# Shaping a minibinder against an OB-fold protein

The target is an OB-fold domain-containing protein from Lampropedia aestuarii.

Target sequence: MTNPPSSIHPVPALTQPYEEGLQAGVVRYQVCNCCGQAQTLARYACFACQATTLQWQDACGLGTVRAVTEVIRAPSEEFKALAPYTLVLVELQEGFRLMAHGQAGVRIGQRVQCTFFTLAGRTLLQCIAHDSA

Starting binder: GPARRRRRLSAAQLDRFWRQMRKLGVKVTPELKEDMADLLEEWAAENPPDFFPAAAEDEDASDSEVDAFIDEALQEILIDFFPPQ

Backbone model:
Amino acid sequence: MTNPPSSIHPVPALTQPYEEGLQAGVVRYQVCNCCGQAQTLARYACFACQATTLQWQDACGLGTVRAVTEVIRAPSEEFKALAPYTLVLVELQEGFRLMAHGQAGVRIGQRVQCTFFTLAGRTLLQCIAHDSA
Amino acid sequence: GPARRRRRLSAAQLDRFWRQMRKLGVKVTPELKEDMADLLEEWAAENPPDFFPAAAEDEDASDSEVDAFIDEALQEILIDFFPPQ
Repeated sequence: MTNPPSSIHPVPALTQPYEEGLQAGVVRYQVCNCCGQAQTLARYACFACQATTLQWQDACGLGTVRAVTEVIRAPSEEFKALAPYTLVLVELQEGFRLMAHGQAGVRIGQRVQCTFFTLAGRTLLQCIAHDSA
Repeated sequence: GPARRRRRLSAAQLDRFWRQMRKLGVKVTPELKEDMADLLEEWAAENPPDFFPAAAEDEDASDSEVDAFIDEALQEILIDFFPPQ
């Protein structure tokens, strides 16, 4: 919020480091300095031990598919050309899970790596097969 | 796996999450439900709504309060799959 005349500036969106990471080609996540818990989605505190000292780190980009699904009906015209598209729930090797786009045909249990693409002015995450095992 | 951790969201509240995900066009499968419920619980741990704990007689706080929490959680979890506001 850069409107100084009238309001207390909000804290910048907690997701900003994650979004900037995607633009730089990296998945960023939080690690608790107290207990070592890795977590996705920006938060004020560790979900495991409630400590508030969290550090952003870069993930290596490797993980395992935990769930696969589809979006059959596009939510907007810009996504319409993609539909149906694959979503995955992936657990990255650092020990946190996130939702991402997925390469068609990926399966539960498959090793994947993060790639990035641009759609509608946003950089988005896509998981693709790692070493095509 | 089996439900070894105690979830604070009730089955009825989780059913509302699945319905909202389907409205967004997501096919909800059994495998997705297990891991998604864990993510929702992790999200709720930071911002517990007033309908927590799920014990007691007021578990069904107003539908609008539950829906607002679900919408906020889904926007944060699914931000990369839907257009910006």

All structures and changes in binding described here were predicted by computation, not observed in experiments.

## Helix 3 and the loops

The first design combined Val28→Thr, Ile79→Tyr and Pro83→Thr, and ranked worse than its parent, the starting binder. In the parent, binder Val28 grazed target Thr69, Ile79 hydrogen-bonded through its backbone to target Arg122, and Pro83 rested on target Pro75 and Ser76. The variant could not be placed reliably, so its contacts offered no explanation.

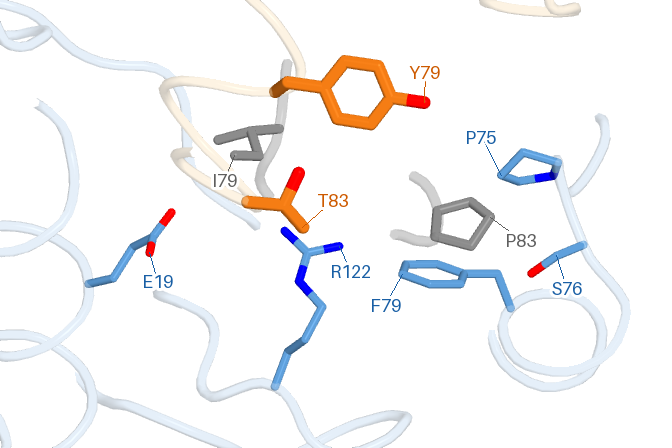
Pro83→Thr and Ile79→Tyr overlaid on the parent's pose near target Glu19, Pro75 and Arg122, with old side chains gray, new ones orange and target residues blue. Throughout, dashed lines are the polar contacts of just the one model drawn; the text goes by what most predictions agree on, which may be fewer bonds.

With Asp38→Phe and Glu76→Gly, predicted binding was weaker. Binder Asp38 had formed a salt bridge with target Arg97, while Glu76 brushed target Thr15 and Leu41. Phenylalanine cannot replace that charge, and glycine can loosen a helix, but without a dependable pose both explanations remained conjecture.

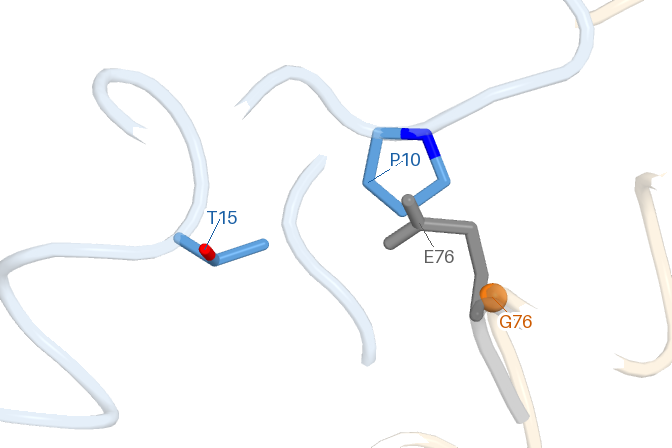
Glu76→Gly near target Pro10 and Thr15.

## Contacts along helices 2 and 3

Glu31→Gly with Asp80→Glu was predicted to diminish binding. Binder Glu31 had leaned on target Ile108, and Asp80 had paired with target Arg122 and touched target Leu124. Glycine removed one side chain and glutamate lengthened the other, though where they then sat was uncertain.

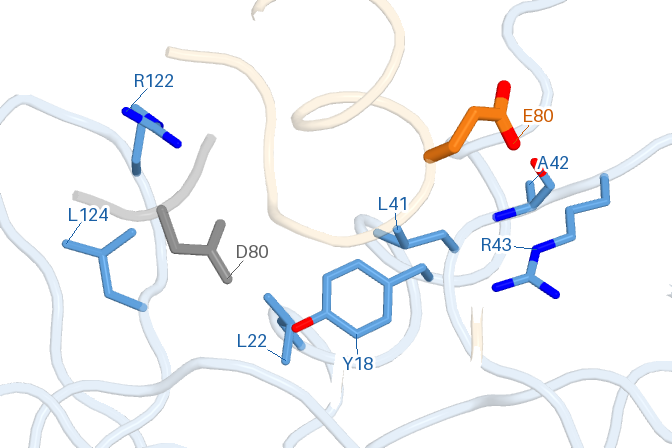
Asp80→Glu overlaid on the parent's pose near target Tyr18, Arg122 and Leu124.

The design carrying Glu42→Phe and Ile77→Val ranked worse. Binder Glu42 had bridged target Arg43 and Arg97, whereas Ile77 only skimmed target Leu41 and Met99. No trustworthy arrangement emerged, but losing an acid beside these arginines was a plausible cost.

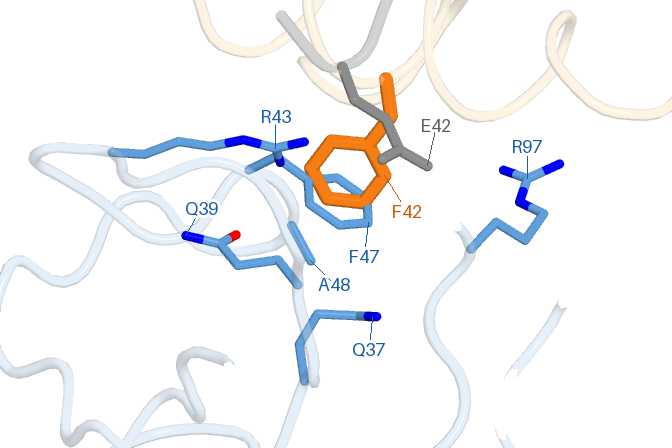
Glu42→Phe overlaid on the parent's pose near target Arg43, Phe47 and Arg97.

Leu78→Ala and Phe82→Arg together weakened predicted binding. Binder Leu78 had lightly touched target Met99, and Phe82 had lain against target Pro75. Both substitutions reduced hydrophobic surface, which may have mattered, although the new complex was too uncertain to interpret. The starting binder remained the parent.

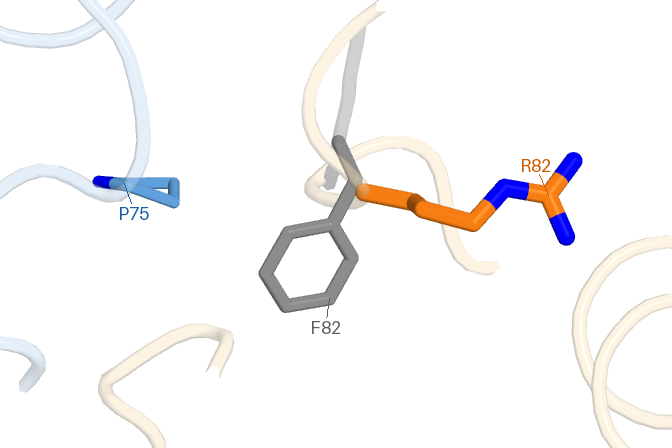
Phe82→Arg beside target Pro75.

Pairing Glu46→Ser with Ile79→Arg made predicted binding far stronger. Binder Glu46 had lain along target Arg43, Tyr44 and Ala45. The smaller serine made backbone-to-backbone hydrogen bonds with target Tyr44 and Ala45 and touched target Phe47, while the binder's own Ala45 gained contacts with target Phe47 and Gln50.

Binder Arg79 kept the backbone bond to target Arg122, extended along target Thr15, Tyr18 and Leu41, and formed a salt bridge with target Glu19. Neither isoleucine nor tyrosine could supply that charge. Closer backbone pairing and the new ion pair may both have helped, but their effects were not separated. This design became the parent.

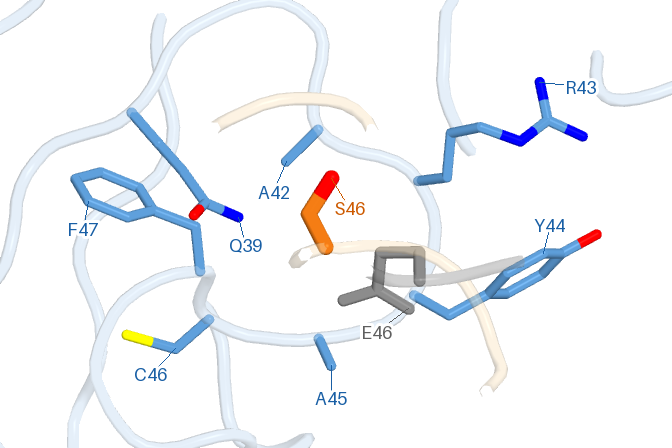
Glu46→Ser beside target Tyr44, Ala45 and Phe47.

## The loop before helix 2 and the target's strands

Gly25→Leu with Glu76→Leu ranked worse and was set aside. Binder Leu25 met target Thr69 but lost glycine's backbone bond to target Ile72, and the backbone bond with target Glu70 passed from binder Lys27 to Val26. Binder position 76 stayed peripheral. The rearranged loop may have been costly, though either substitution could have been responsible.

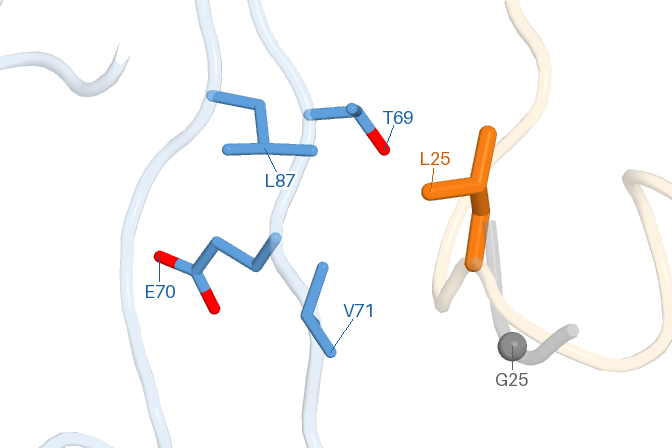
Gly25→Leu near target Thr69, Glu70 and Val71, with the parent overlaid on the new pose.

Asp35→Glu and Glu76→Gln left predicted binding about the same. Binder Glu35 kept the salt bridges to target Arg66 and Arg97 and reached target Ala67, while Gln76 only grazed target Thr15. Backbone bonds from binder Ser46 to target Tyr44 and from binder Asp80 to target His101 were lost.

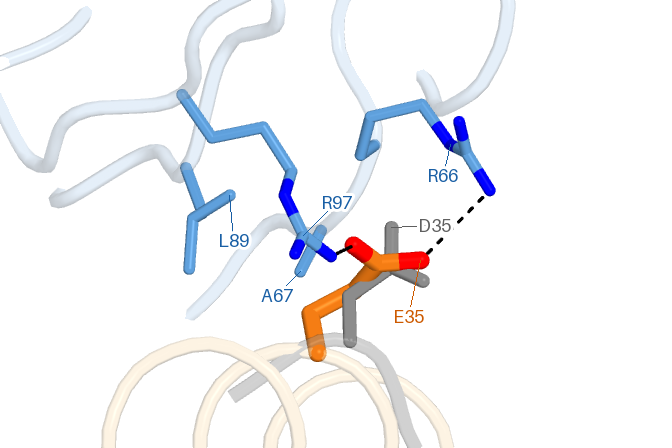
Asp35→Glu among target Arg66, Ala67, Leu89 and Arg97.

Combining Asp35→Glu with Trp43→Glu made no appreciable difference to the ranking. Binder Glu43 added a salt bridge to target Arg43, where tryptophan had simply rested, but Glu35 lacked the bridge to target Arg66. A new ion pair thus brought no net gain here.

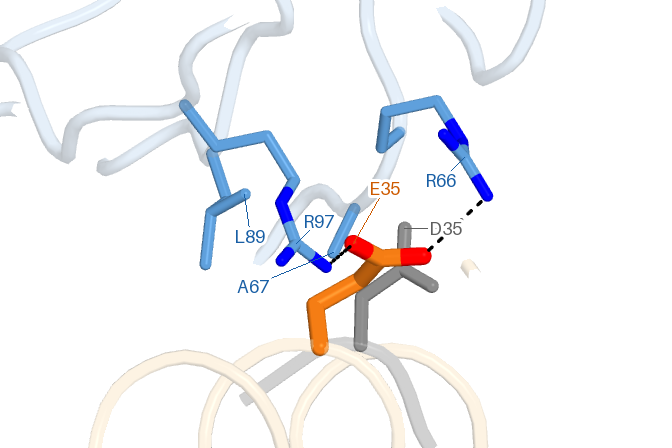
Asp35→Glu facing target Arg66, Leu89 and Arg97.

## The end of helix 3 and the packing along helix 2

The design with Glu72→Asp and Phe82→Ile ranked about level with the parent, which was retained. Binder position 72 made no lasting target contact in either form. Binder Ile82 lost the backbone bond to target Arg122 but still met target Pro75, suggesting that another hydrophobic side chain could serve there.

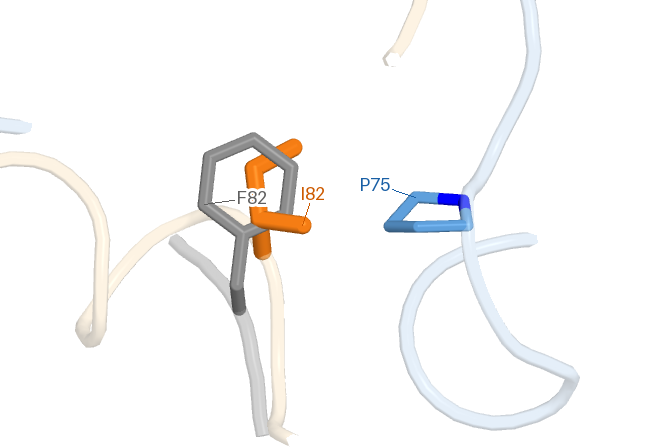
Phe82→Ile beside target Pro75.

Ile77→Gln, Asp80→Asn and Phe81→Ile were together predicted to boost binding. Binder Asn80 gave up aspartate's salt bridge to target Arg122, kept a hydrogen bond to target Tyr18, and bonded to the backbones of target Met99 and Leu125. Unlike a carboxylate, its amide can donate hydrogen bonds, which may have suited the target backbone there.

Binder Ile81 lost phenylalanine's contacts with target Tyr85 but still covered target Leu87, Met99, Ala100 and His101, and its backbone now bonded to that histidine. Binder Gln77 stayed marginal. No substitution could be credited alone, and all three passed into the new parent.

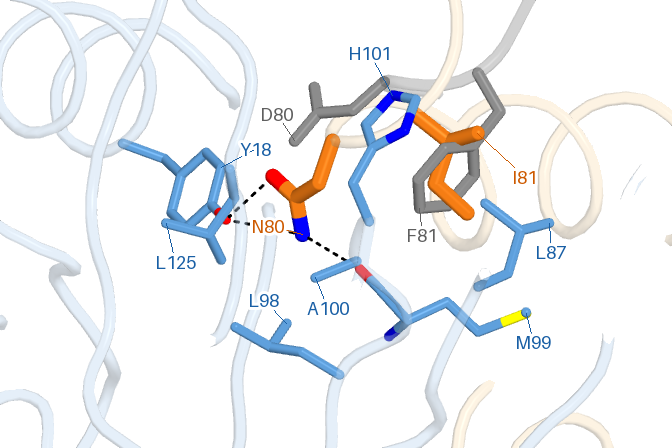
Asp80→Asn and Phe81→Ile among target Tyr18, Leu87, Met99, His101 and Leu125.

With Leu39→Val and Pro84→Leu, predicted binding was essentially unchanged. Binder Val39 touched target Leu89 and Arg97 as leucine had, so the shorter branch appeared sufficient. Binder Leu84 lost proline's contact with target Arg122. Neither substitution was kept.

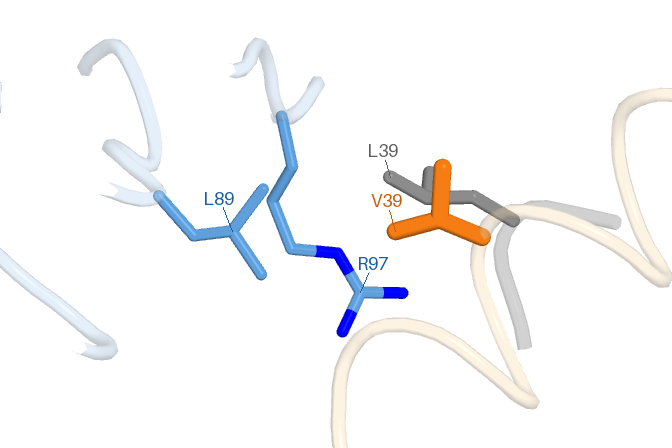
Leu39→Val beside target Leu89 and Arg97.

## The tail and its neighbours on helix 3

Phe52→Met, Pro53→Arg and Pro83→Ala gave a similar ranking and were not carried forward. Binder positions 52 and 53 had no persistent target contact before or after. Binder Pro83 had nestled against target Phe79, Ala120 and Arg122, a patch that alanine merely brushed, so close packing there seemed dispensable.

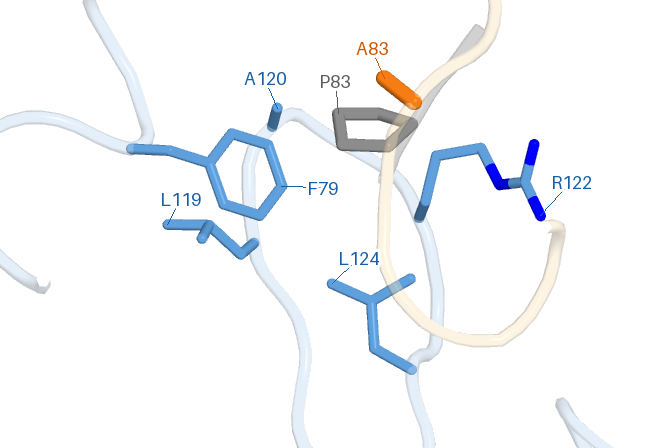
Pro83→Ala near target Phe79, Ala120 and Arg122.

After Glu76→Leu and Ile81→Leu, predicted binding was weaker. Binder Leu76 traded a salt bridge with target Arg43 for contact with target Val11 and Thr15. Binder Leu81 lost touch with target His101, and Asn80 lost its bond to the backbone of target Met99. Leucine's different branching may have disturbed this cluster, although the substitution was never tested alone.

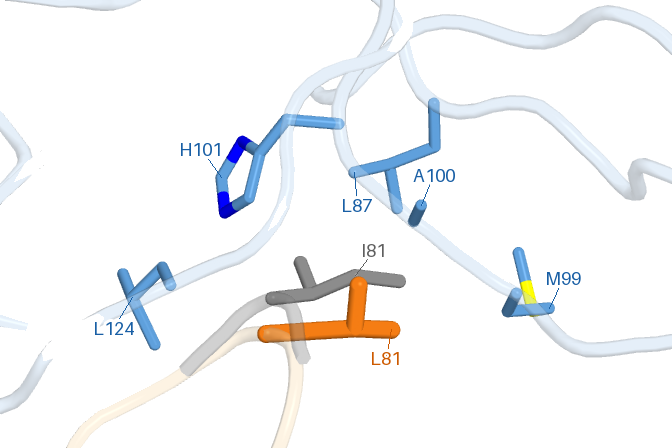
Ile81→Leu among target Leu87, Met99, Ala100 and His101.

Arg5→Lys with Glu76→Tyr was predicted to leave binding much as it was, and the parent stayed. Binder position 5 had no steady partner on the target. Binder Tyr76 kept the contact with target Leu41 without the bridge to target Arg43, suggesting that this ion pair was not essential.

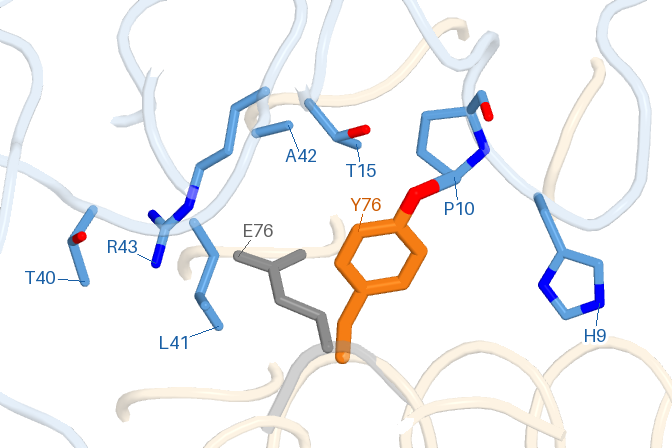
Glu76→Tyr near target Thr15, Leu41 and Arg43.

Asp35→Glu together with Phe82→Tyr ranked better, and both were kept. Binder Tyr82 preserved the ring's contacts with target Pro75 and Phe79 while adding packing and a hydrogen bond to target Tyr85. Binder Glu35 retained the salt bridge to target Arg97 but not to target Arg66. Elsewhere, binder Leu24 reached target Pro75, and Gly25 lost its bond to target Ile72. Earlier designs containing Glu35 had been neutral, so the tyrosine hydroxyl seemed the likelier contributor, but no design isolated it.

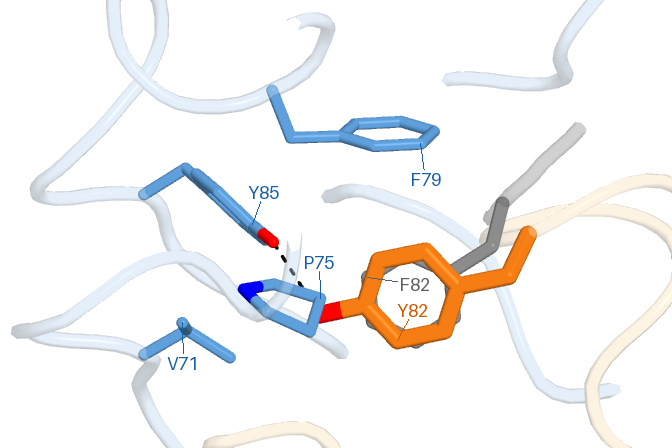
Phe82→Tyr among target Val71, Pro75, Phe79 and Tyr85.

## The whole interface

That last design was the best overall, with predicted binding far stronger than at the start. It carried Asp35→Glu, Glu46→Ser, Ile77→Gln, Ile79→Arg, Asp80→Asn, Phe81→Ile and Phe82→Tyr.

Final binder: GPARRRRRLSAAQLDRFWRQMRKLGVKVTPELKEEMADLLEEWAASNPPDFFPAAAEDEDASDSEVDAFIDEALQEQLRNIYPPQ

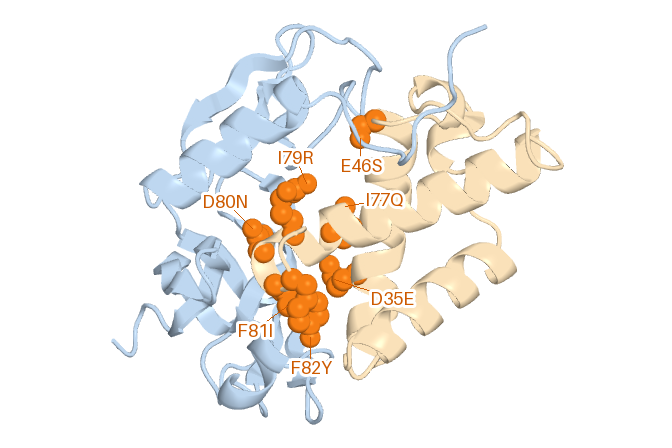
The final complex, with the target pale blue, the binder pale orange and side chains that differ from the start as orange spheres.

The predictions favored a closely fitted stretch at binder positions 79 to 82. Position 79 suited a long, positive side chain reaching target Glu19, and position 80 a neutral amide near target Tyr18 and the Met99 backbone. Isoleucine at 81 fitted the surface around target Leu87 and Met99, while tyrosine at 82 offered a ring for target Pro75 and Phe79 and a hydroxyl for target Tyr85.

Along binder helix 2, the favored pattern was acids at 35 and 42 facing target Arg97, hydrophobic side chains at 32, 36 and 39 over target Leu89 and Met99, and a small residue at 46 pairing its backbone with target Tyr44 and Ala45.

Designs ranked worse when they included phenylalanine for the acids at binder positions 38 or 42, leucine at 25, 76 or 81, glycine at 31 or 76, tyrosine at 79, glutamate at 80 or arginine at 82. Each came with other substitutions, so the predictions argued for avoiding them without establishing their individual costs.